Tuning an antibody against a bacterial replicative DNA helicase

The starting design was an antibody Fv, the paired variable domains of a heavy chain (HC) and a light chain (LC), seated across a mostly helical piece of a bacterial replicative DNA helicase. The structures here were all modeled, so every effect on binding is a prediction and none is a measurement.

Target sequence: MSDVMADRTPPHNIEAEQAVLGAILIDQDALTSASELLVPDSFYRTKHQKIFEVMLGLSDKGEPIDLVMMTSAMADQGLLEEVGGFLT

Starting design: VH: EVQLVQSGAEVKKPGESLKISCKGSGYTFTNYLIGWVRQMPGKGLEWMGYILPKHGTTRYSEKFKVQVTISADKSISTAYLQWSSLKASDTAMYYCARGGDLRRFKLNLAVWGQGTLVTVSS VL: DIVMTQTPLSLSVTPGQPASISCRSSQSIDPDDFFIPFHWYLQKPGQSPQLLIYEVSNRASGVPDRFSGSGSGTDFTLKISRVEAEDVGVYYCMQSDPLSYTFGQGTKVEIK

Computed backbone of the complex, before any changes:
């Protein structure tokens, strides 16, 4: 059963995308380097695109990029979209 | 090698303040969350909240967010749970627990302290 | 908050026999690219809780292979293929949504 789900997910560089996002989560200065090479559309997974976009937003506000801040920001954006639309 | 060592048992009266500690060793303190879990006598486990020590960001259970303060001093690899005014109903065992590796987005409670028994009675 | 409901709350097992514990969540628990937010813990008498199974089905370090976990959506199961005396204690499921963790109420396992 689990192999069916893995087979349906295209085998792009998902692990590399997770590693980039994980590196930023531990050391947010890595975002500066990543943003010189990447934009949200550079990520294959839509969720990874949204996560990177949220990280950029937190950085622009001078706020910490950590798990709580990320999850809260994504939840707040989802709530806003629910009021004006649907969460993706 | 990875260890969480909590401060010793406490006997307090209602209205008193208290700060208990959880010292981590054998790992990079700022790469892992530290959660706090309450167990009332004869009862189950209740998640109280956690702290991300790198920036001090906290998240609380709704039940506990106005009752306790979670903090950390990363220079000595220590997390704290604090009450400004204890109640008899705070009598419980309190555990700290470390999450999994945040670089790999692991949020389980993988390593547990030995517990701190807090007794609050008149 | 997501409510985690365990059944049974108490279980008496003859040594060497299997045991099964169910945990039901009030909302679907779905894995994503980063999180599989469902785990099992064991608290042996007089001890701190210990991680038993993480992310539904992975045994924590040092956990014997007689323990297995499964499930998806709202229904999760812990199985012990052959209960031993050292397996007594209270078993808890937990969901780990980053904004709010929730434990089940616990299942006490005893040897009869």
């Amino acid at each position: 059963m689990s192999d069916v789900m893995a087979d349906r997910t295209p085998p792009h560089n998902i692990e590399a995308e997770q590693a980039v996002l994980g590196a930023i989560l531990i050391d947010q200065d890595a975002l500066t380097s990543a943003s010189e090479l990447l934009v949200p559309d550079s990520f294959y997974r839509t969720k990874h695109q949204k996560i990177f976009e949220v990280m950029l937003g937190l950085s622009d506000k001078g706020e910490p990029i950590d798990l709580v801040m990320m999850t809260s920001a994504m939840a707040d954006q989802g709530l806003l979209e629910e009021v004006g639309g649907f969460l993706t | 090698e990875v260890q969480l060592v909590q401060s010793g048992a406490e006997v307090k009266k209602p209205g008193e303040s208290l700060k208990i500690s959880c010292k981590g060793s054998g790992y990079t303190f700022t790469n892992y969350l530290i959660g706090w879990v309450r167990q009332m006598p004869g009862k189950g486990l209740e998640w109280m909240g956690y702290i991300l020590p790198k920036h001090g960001t906290t998240r609380y259970s709704e039940k506990f967010k106005v009752q306790v303060t979670i903090s950390a001093d990363k220079s000595i690899s220590t997390a704290y749970l604090q009450w400004s005014s204890l109640k008899a109903s705070d009598t419980a065992m309190y555990y700290c627990a470390r999450g999994g590796d945040l670089r790999r987005f692991k949020l389980n409670l993988a390593v547990w302290g030995q517990g701190t028994l807090v007794t609050v009675s008149s | 908050d997501i409510v985690m409901t365990q059944t049974p709350l108490s279980l008496s097992v003859t040594p060497g026999q299997p045991a099964s514990i169910s945990c039901r969540s009030s909302q679907s628990i779905d894995p994503d690219d980063f999180f599989i937010p469902f785990h099992w813990y064991l608290q042996k008498p007089g001890q701190s809780p210990q991680l038993l199974i993480y992310e539904v089905s992975n045994r924590a370090s040092g956990v014997p292979d007689r323990f297995s976990g499964s499930g998806s959506g709202t229904d999760f199961t812990l199985k012990i293929s052959r209960v031993e005396a050292e397996d007594v204690g209270v078993y808890y499921c937990m969901q780990s949504d980053p904004l709010s963790y929730t434990f089940g109420q616990g299942t006490k396992v005893e040897i009869k």

Residues are numbered sequentially along each chain, not by an antibody scheme. Among the antibody's binding loops, or CDRs, CDR-H2 lay over target P64 and D66 through M69, while CDR-H3 met a hydrophobic patch formed by target L21, G22, L25, I26 and L67. CDR-L1 made salt bridges to target R45 and K47, and CDR-L3 rested on target T71. Each step altered the best design so far, called the reference.

The first step was LC F34L in CDR-L1, where the phenylalanine lay against target Q18, L21, H48 and I51. The variant was predicted to bind better and became the reference. Leucine kept only target Q18 and I51, while LC L99 gained a contact with target S72. Touching more of the target is not always an advantage, and the smaller side chain may have let the light chain settle more comfortably.

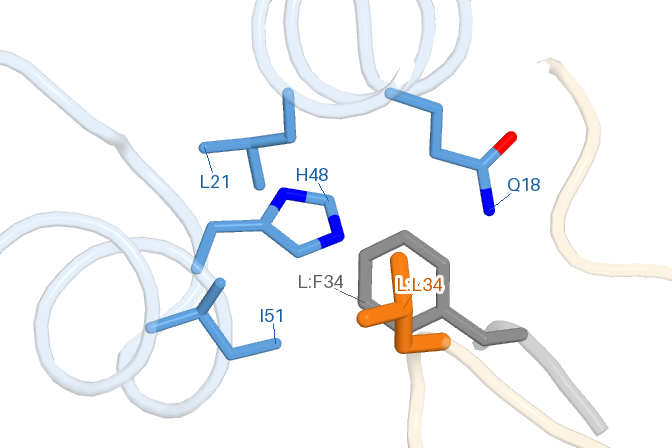
LC F34L beside target Q18, L21, H48 and I51, with the old side chain in gray, the new one in orange and target residues in blue. Here and below, any dashes link polar atoms that lie close in one sampled model; the text goes by what most predictions agree on, which may be fewer bonds.

Next came HC N31D in CDR-H1, at an asparagine that only grazed target I26. This design was predicted to bind better, and the change was carried forward. Aspartate sat more firmly against target I26, although HC K54 stopped packing against that residue. Asparagine and aspartate are nearly the same shape, so the negative charge may have helped position the loop, but no new salt bridge to the target appeared.

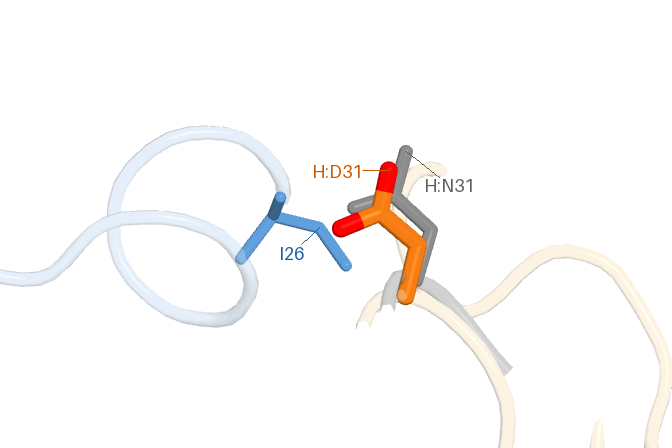
HC N31D next to target I26.

LC L34F then put phenylalanine back in CDR-L1, replacing a leucine that now touched just target Q18. It was predicted to bind worse, so leucine stayed. The ring again reached target Q18, L21, H48 and I51, and HC K54 regained its packing with target I26, but neighboring LC F35 lost target M70. Leucine had now been preferred in two backgrounds, perhaps because fitting the ring came at a cost to the rest of the loop.

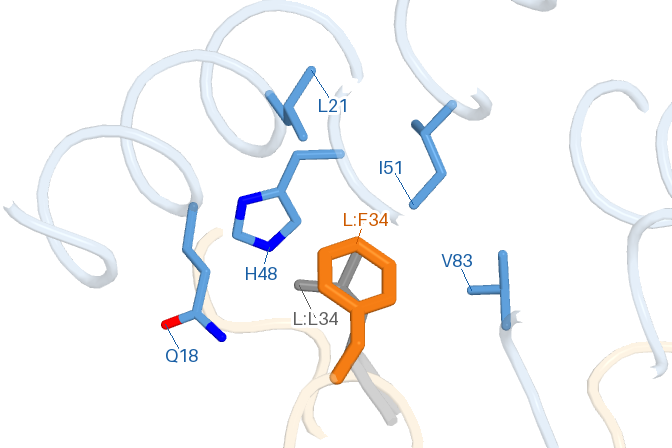
LC L34F among target Q18, L21, H48, I51 and V83.

In CDR-H3, HC F105I replaced a phenylalanine that lay along a target helix, touching its Q18, L21, G22 and L25. The variant was predicted to bind far worse and was dropped. It could not be placed reliably on the target, leaving no new contacts to read. Isoleucine is hydrophobic too, but shorter and branched near the backbone, so it probably could not cover the helix as a flat ring did.

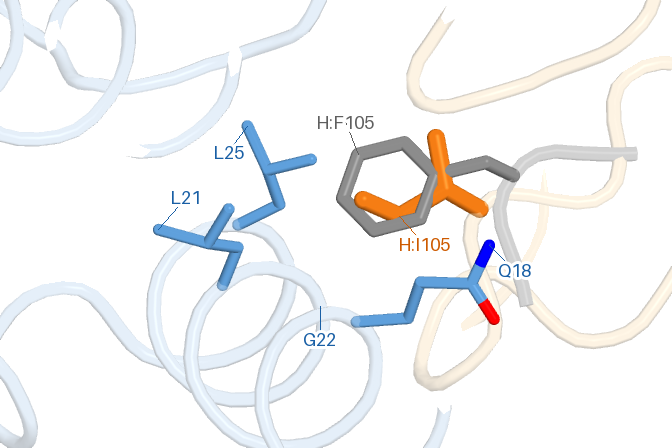
HC F105I with target Q18, L21, G22 and L25.

HC F105Q exchanged the same ring, on the same stretch of target helix, for glutamine. This too was predicted to bind far worse, and the reference stood. No dependable binding arrangement emerged. Glutamine has reach and flexibility, but its polar amide was likely a poor partner for target L21 and L25, whose side chains offer no hydrogen bonds to replace those made with water.

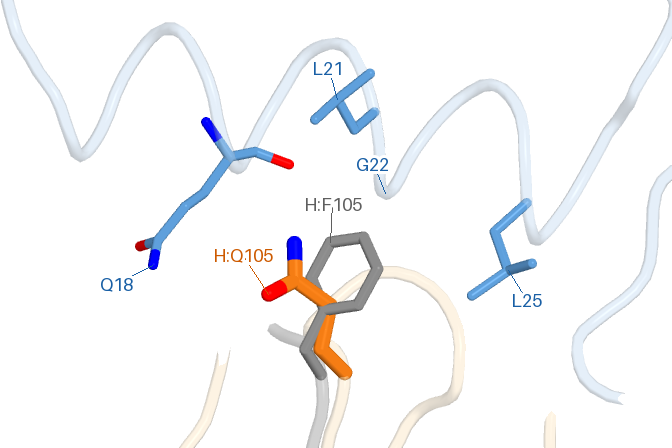
HC F105Q, overlaid on the earlier design's pose, with target Q18, L21, G22 and L25.

Nearby in CDR-H3, HC L102V shortened a leucine that leaned on target I26. The result was predicted to bind far worse, and leucine was retained. The antibody's position on the target became uncertain. Valine is only one carbon smaller, but it branches closer to the backbone, so it may have fallen short of the hydrophobic patch or altered the loop's shape.

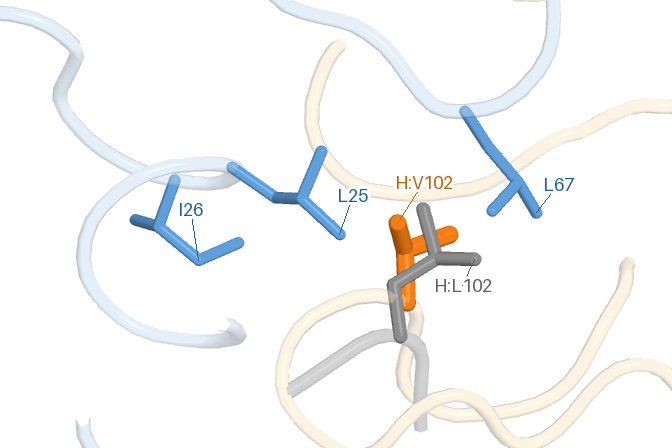
HC L102V near target L25, I26 and L67.

HC F105V put valine in place of the ring that covered target Q18, L21, G22 and L25. It was predicted to bind far worse and was discarded, again without a trustworthy placement. With isoleucine, glutamine and valine all faring badly, the likely requirement was a large, flat hydrophobic surface. A glycine such as target G22 leaves a shallow hollow on a helix, which an aromatic ring can cover well.

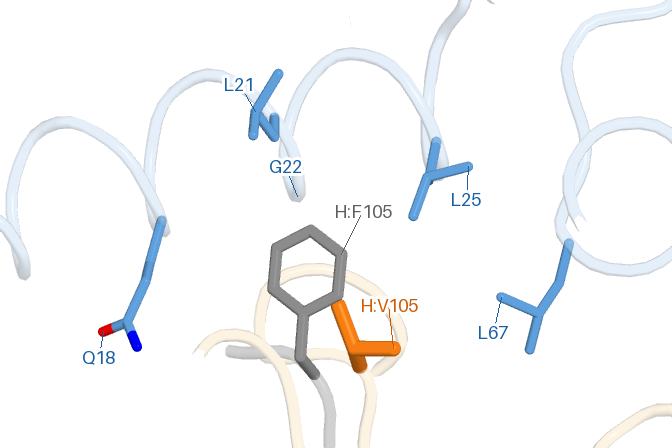
HC F105V with target Q18, L21, G22, L25 and L67.

Back in CDR-H1, HC D31L swapped the aspartate touching target I26 for a hydrophobic residue. The design was predicted to bind worse, so aspartate remained. Leucine still touched target I26, and packing appeared between HC K54 and target I26 and between HC R59 and target V68, while HC H55 lost target P64. These contacts do not clearly explain the result. Since aspartate had outdone both asparagine and leucine, its charge may have mattered more than a hydrophobic match.

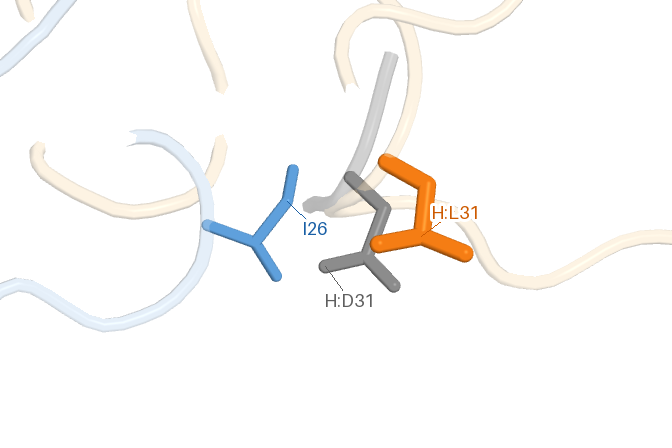
HC D31L beside target I26.

HC L102R introduced a long, positively charged side chain where the CDR-H3 leucine met target I26. It was predicted to bind worse and was not kept. The antibody adopted a different pose, in which the arginine had no consistent partner on the target. Together with the valine result, this suggested that the position needed both sufficient reach and a largely nonpolar surface.

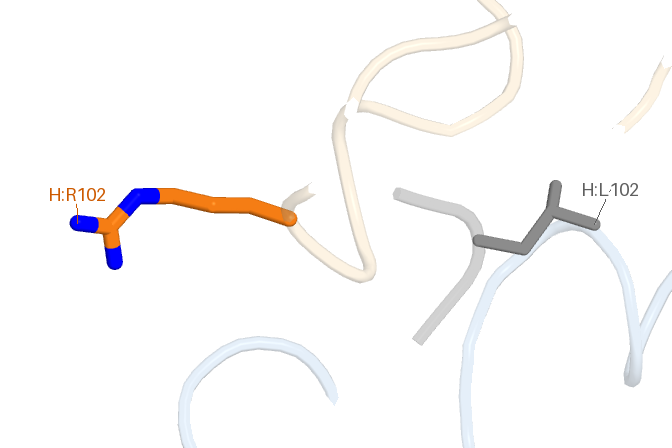
HC L102R, with the old binder overlaid on the new pose and no target residue close enough to draw.

The following step, HC Y50T in CDR-H2, replaced a tyrosine that rested against target V68. The variant was predicted to bind far worse, leaving the reference unchanged. Its modeled placement was too uncertain to interpret. Threonine keeps a hydroxyl but gives up the ring, which probably both reached the target valine and supported the surrounding antibody loops.

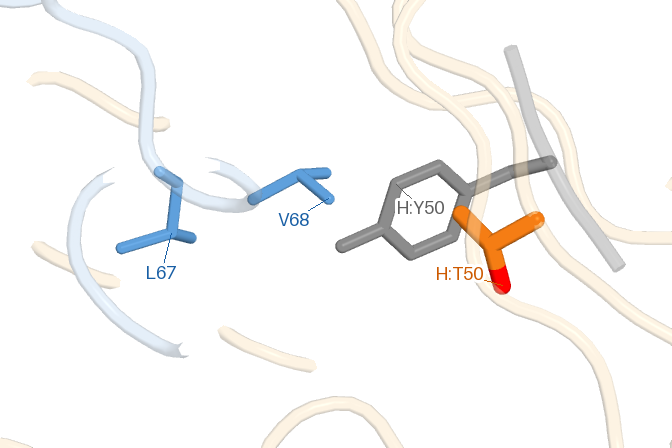
HC Y50T next to target L67 and V68.

HC G99I added a side chain at the base of CDR-H3, where glycine made no regular contact with the target. This design was predicted to bind better and took over as the reference. Isoleucine did not engage the target either, but contacts shifted elsewhere. HC H55 gained a hydrogen bond and packing with target D66, and HC T57 picked up target M69. Meanwhile HC D31 lost target I26, and HC L52 lost target L67 and V68. The benefit was presumably indirect, with isoleucine stiffening the loop or filling space within the antibody.

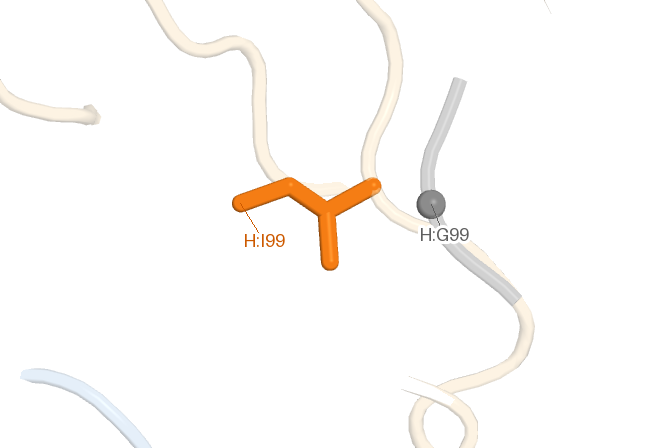
HC G99I, with no target residue near enough to show.

The next step combined HC L52S in CDR-H2, LC F38L in CDR-L1 and LC D97N in CDR-L3. The old HC leucine touched target D66, while neither LC residue had a lasting target contact. The combination was predicted to bind better, and all three changes entered the reference. Serine stayed against target D66 and added a hydrogen bond to it, LC N97 brushed target V83 and L87, and LC L38 remained out of steady contact. HC D31, L33 and F105 gained target I26, L67 and G85 respectively, while packing was lost between HC T57 and target D66 and between LC L34 and target H48. A hydroxyl suits a carboxylate better than a leucine does, which is a plausible contribution, but no change was tested alone and none can take the credit.

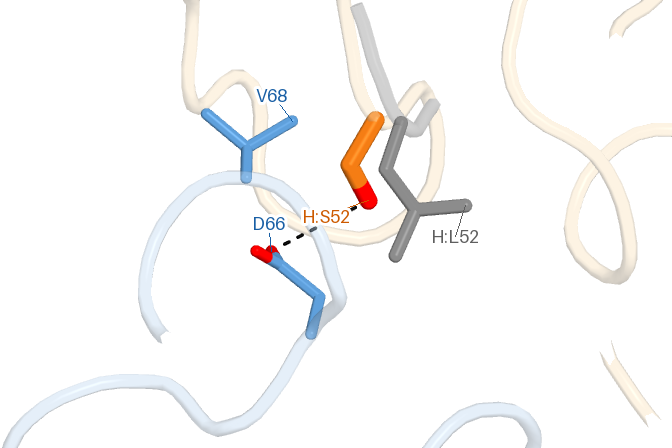
HC L52S with target D66 and V68, the old binder overlaid on the new pose.

LC P98L changed a CDR-L3 proline that nestled against target L67, T71 and V83. It was predicted to bind far worse, and proline stayed. The pose shifted, with leucine touching target T71, M74 and L80. New contacts formed, including HC F105 with target G22 and LC L99 with target L67, but HC D31, L33 and S52 lost their packing against target I26, L67 and D66. The larger side chain, or the loss of proline's backbone constraint, may have pulled the heavy chain out of position.

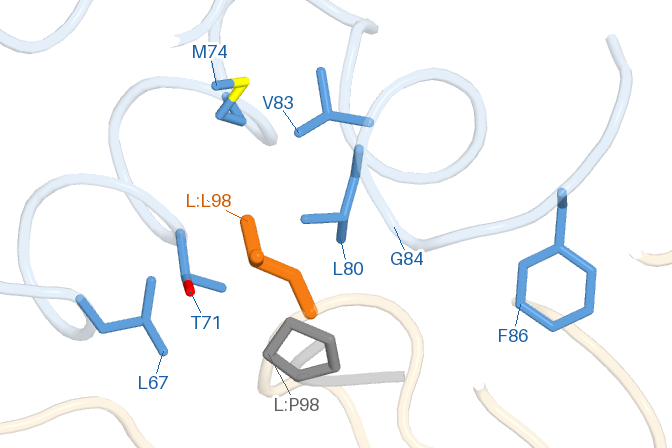
LC P98L among target L67, T71, M74, L80 and V83.

HC R103Y replaced a CDR-H3 arginine that skimmed target Q18, A19, G22, A23 and I26. The variant was predicted to bind about as well as the reference, which was kept. Tyrosine made firmer contact with target A19, G22, A23 and I26. A ring is a reasonable match for that nonpolar helix face, and the contacts alone do not explain why it brought no clear gain.

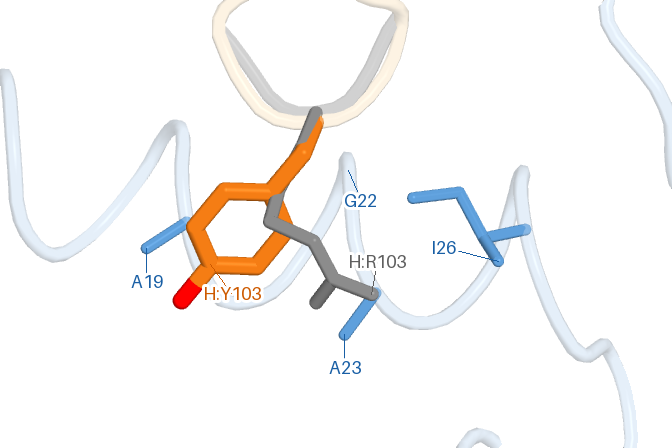
HC R103Y against target A19, G22, A23 and I26.

Another step introduced aromatic residues in three loops through HC D31Y, HC L102Y and LC P98F. In the reference, the aspartate touched target I26, the leucine lightly met target G22, L25, I26 and L67, and the proline sat on target L67, T71 and V83. The design was predicted to bind far worse, and none of the changes was kept. HC Y31 held target I26, HC Y102 pressed on target L25, I26 and L67, and LC F98 met target L67, T71 and F86. Among other rearrangements, HC K54 lost its hydrogen bond to the backbone of target I26. The added bulk may have disturbed the fit. Losing the proline is a suspect given LC P98L, but this step could not separate the three effects.

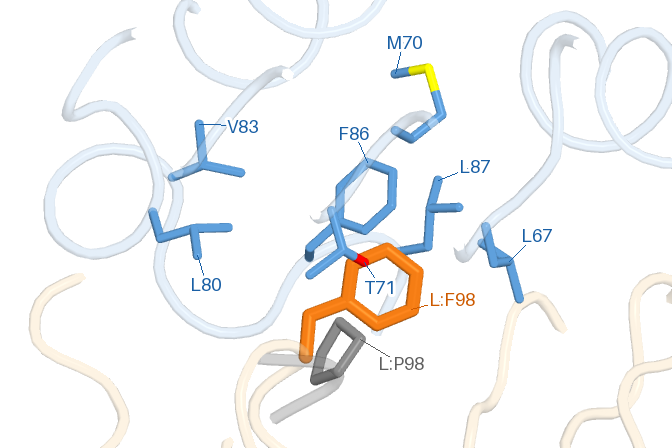
LC P98F surrounded by target L67, M70, T71, L80, V83, F86 and L87.

The best design overall carried HC N31D, L52S and G99I together with LC F34L, F38L and D97N. It was predicted to bind far better than the starting design, and its interface was modeled with confidence.

Final design: VH: EVQLVQSGAEVKKPGESLKISCKGSGYTFTDYLIGWVRQMPGKGLEWMGYISPKHGTTRYSEKFKVQVTISADKSISTAYLQWSSLKASDTAMYYCARIGDLRRFKLNLAVWGQGTLVTVSS VL: DIVMTQTPLSLSVTPGQPASISCRSSQSIDPDDLFIPLHWYLQKPGQSPQLLIYEVSNRASGVPDRFSGSGSGTDFTLKISRVEAEDVGVYYCMQSNPLSYTFGQGTKVEIK

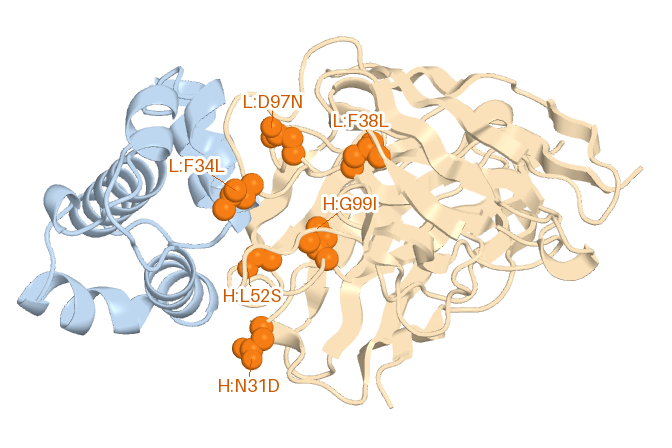
The whole final complex, with the target in pale blue, the binder in pale orange and side chains that differ from the start as orange spheres.

Against this target, the predictions favored well-fitted hydrophobic side chains on the helices: phenylalanine at HC 105 over target Q18, L21 and L25, tyrosine at HC 50 against target V68, leucine at HC 102 near target I26, and compact proline at LC 98 against target L67, T71 and V83. Polar contacts bordered these in the best design. HC S52, H55 and T57 all hydrogen-bonded to target D66, HC K54 held the backbone of target I26, and LC D32 paired with target K47, though their individual contributions were not isolated. The predictions also preferred aspartate at HC 31, leucine over phenylalanine at LC 34, and isoleucine over glycine at HC 99, behind the contact surface.

They argued against giving up the rings at HC 105 and HC 50, putting a shorter or positively charged residue at HC 102, and replacing LC P98 with something bulky. Extra contacts at one position were a poor guide on their own, since several variants that gained them lost others elsewhere and were predicted to bind worse.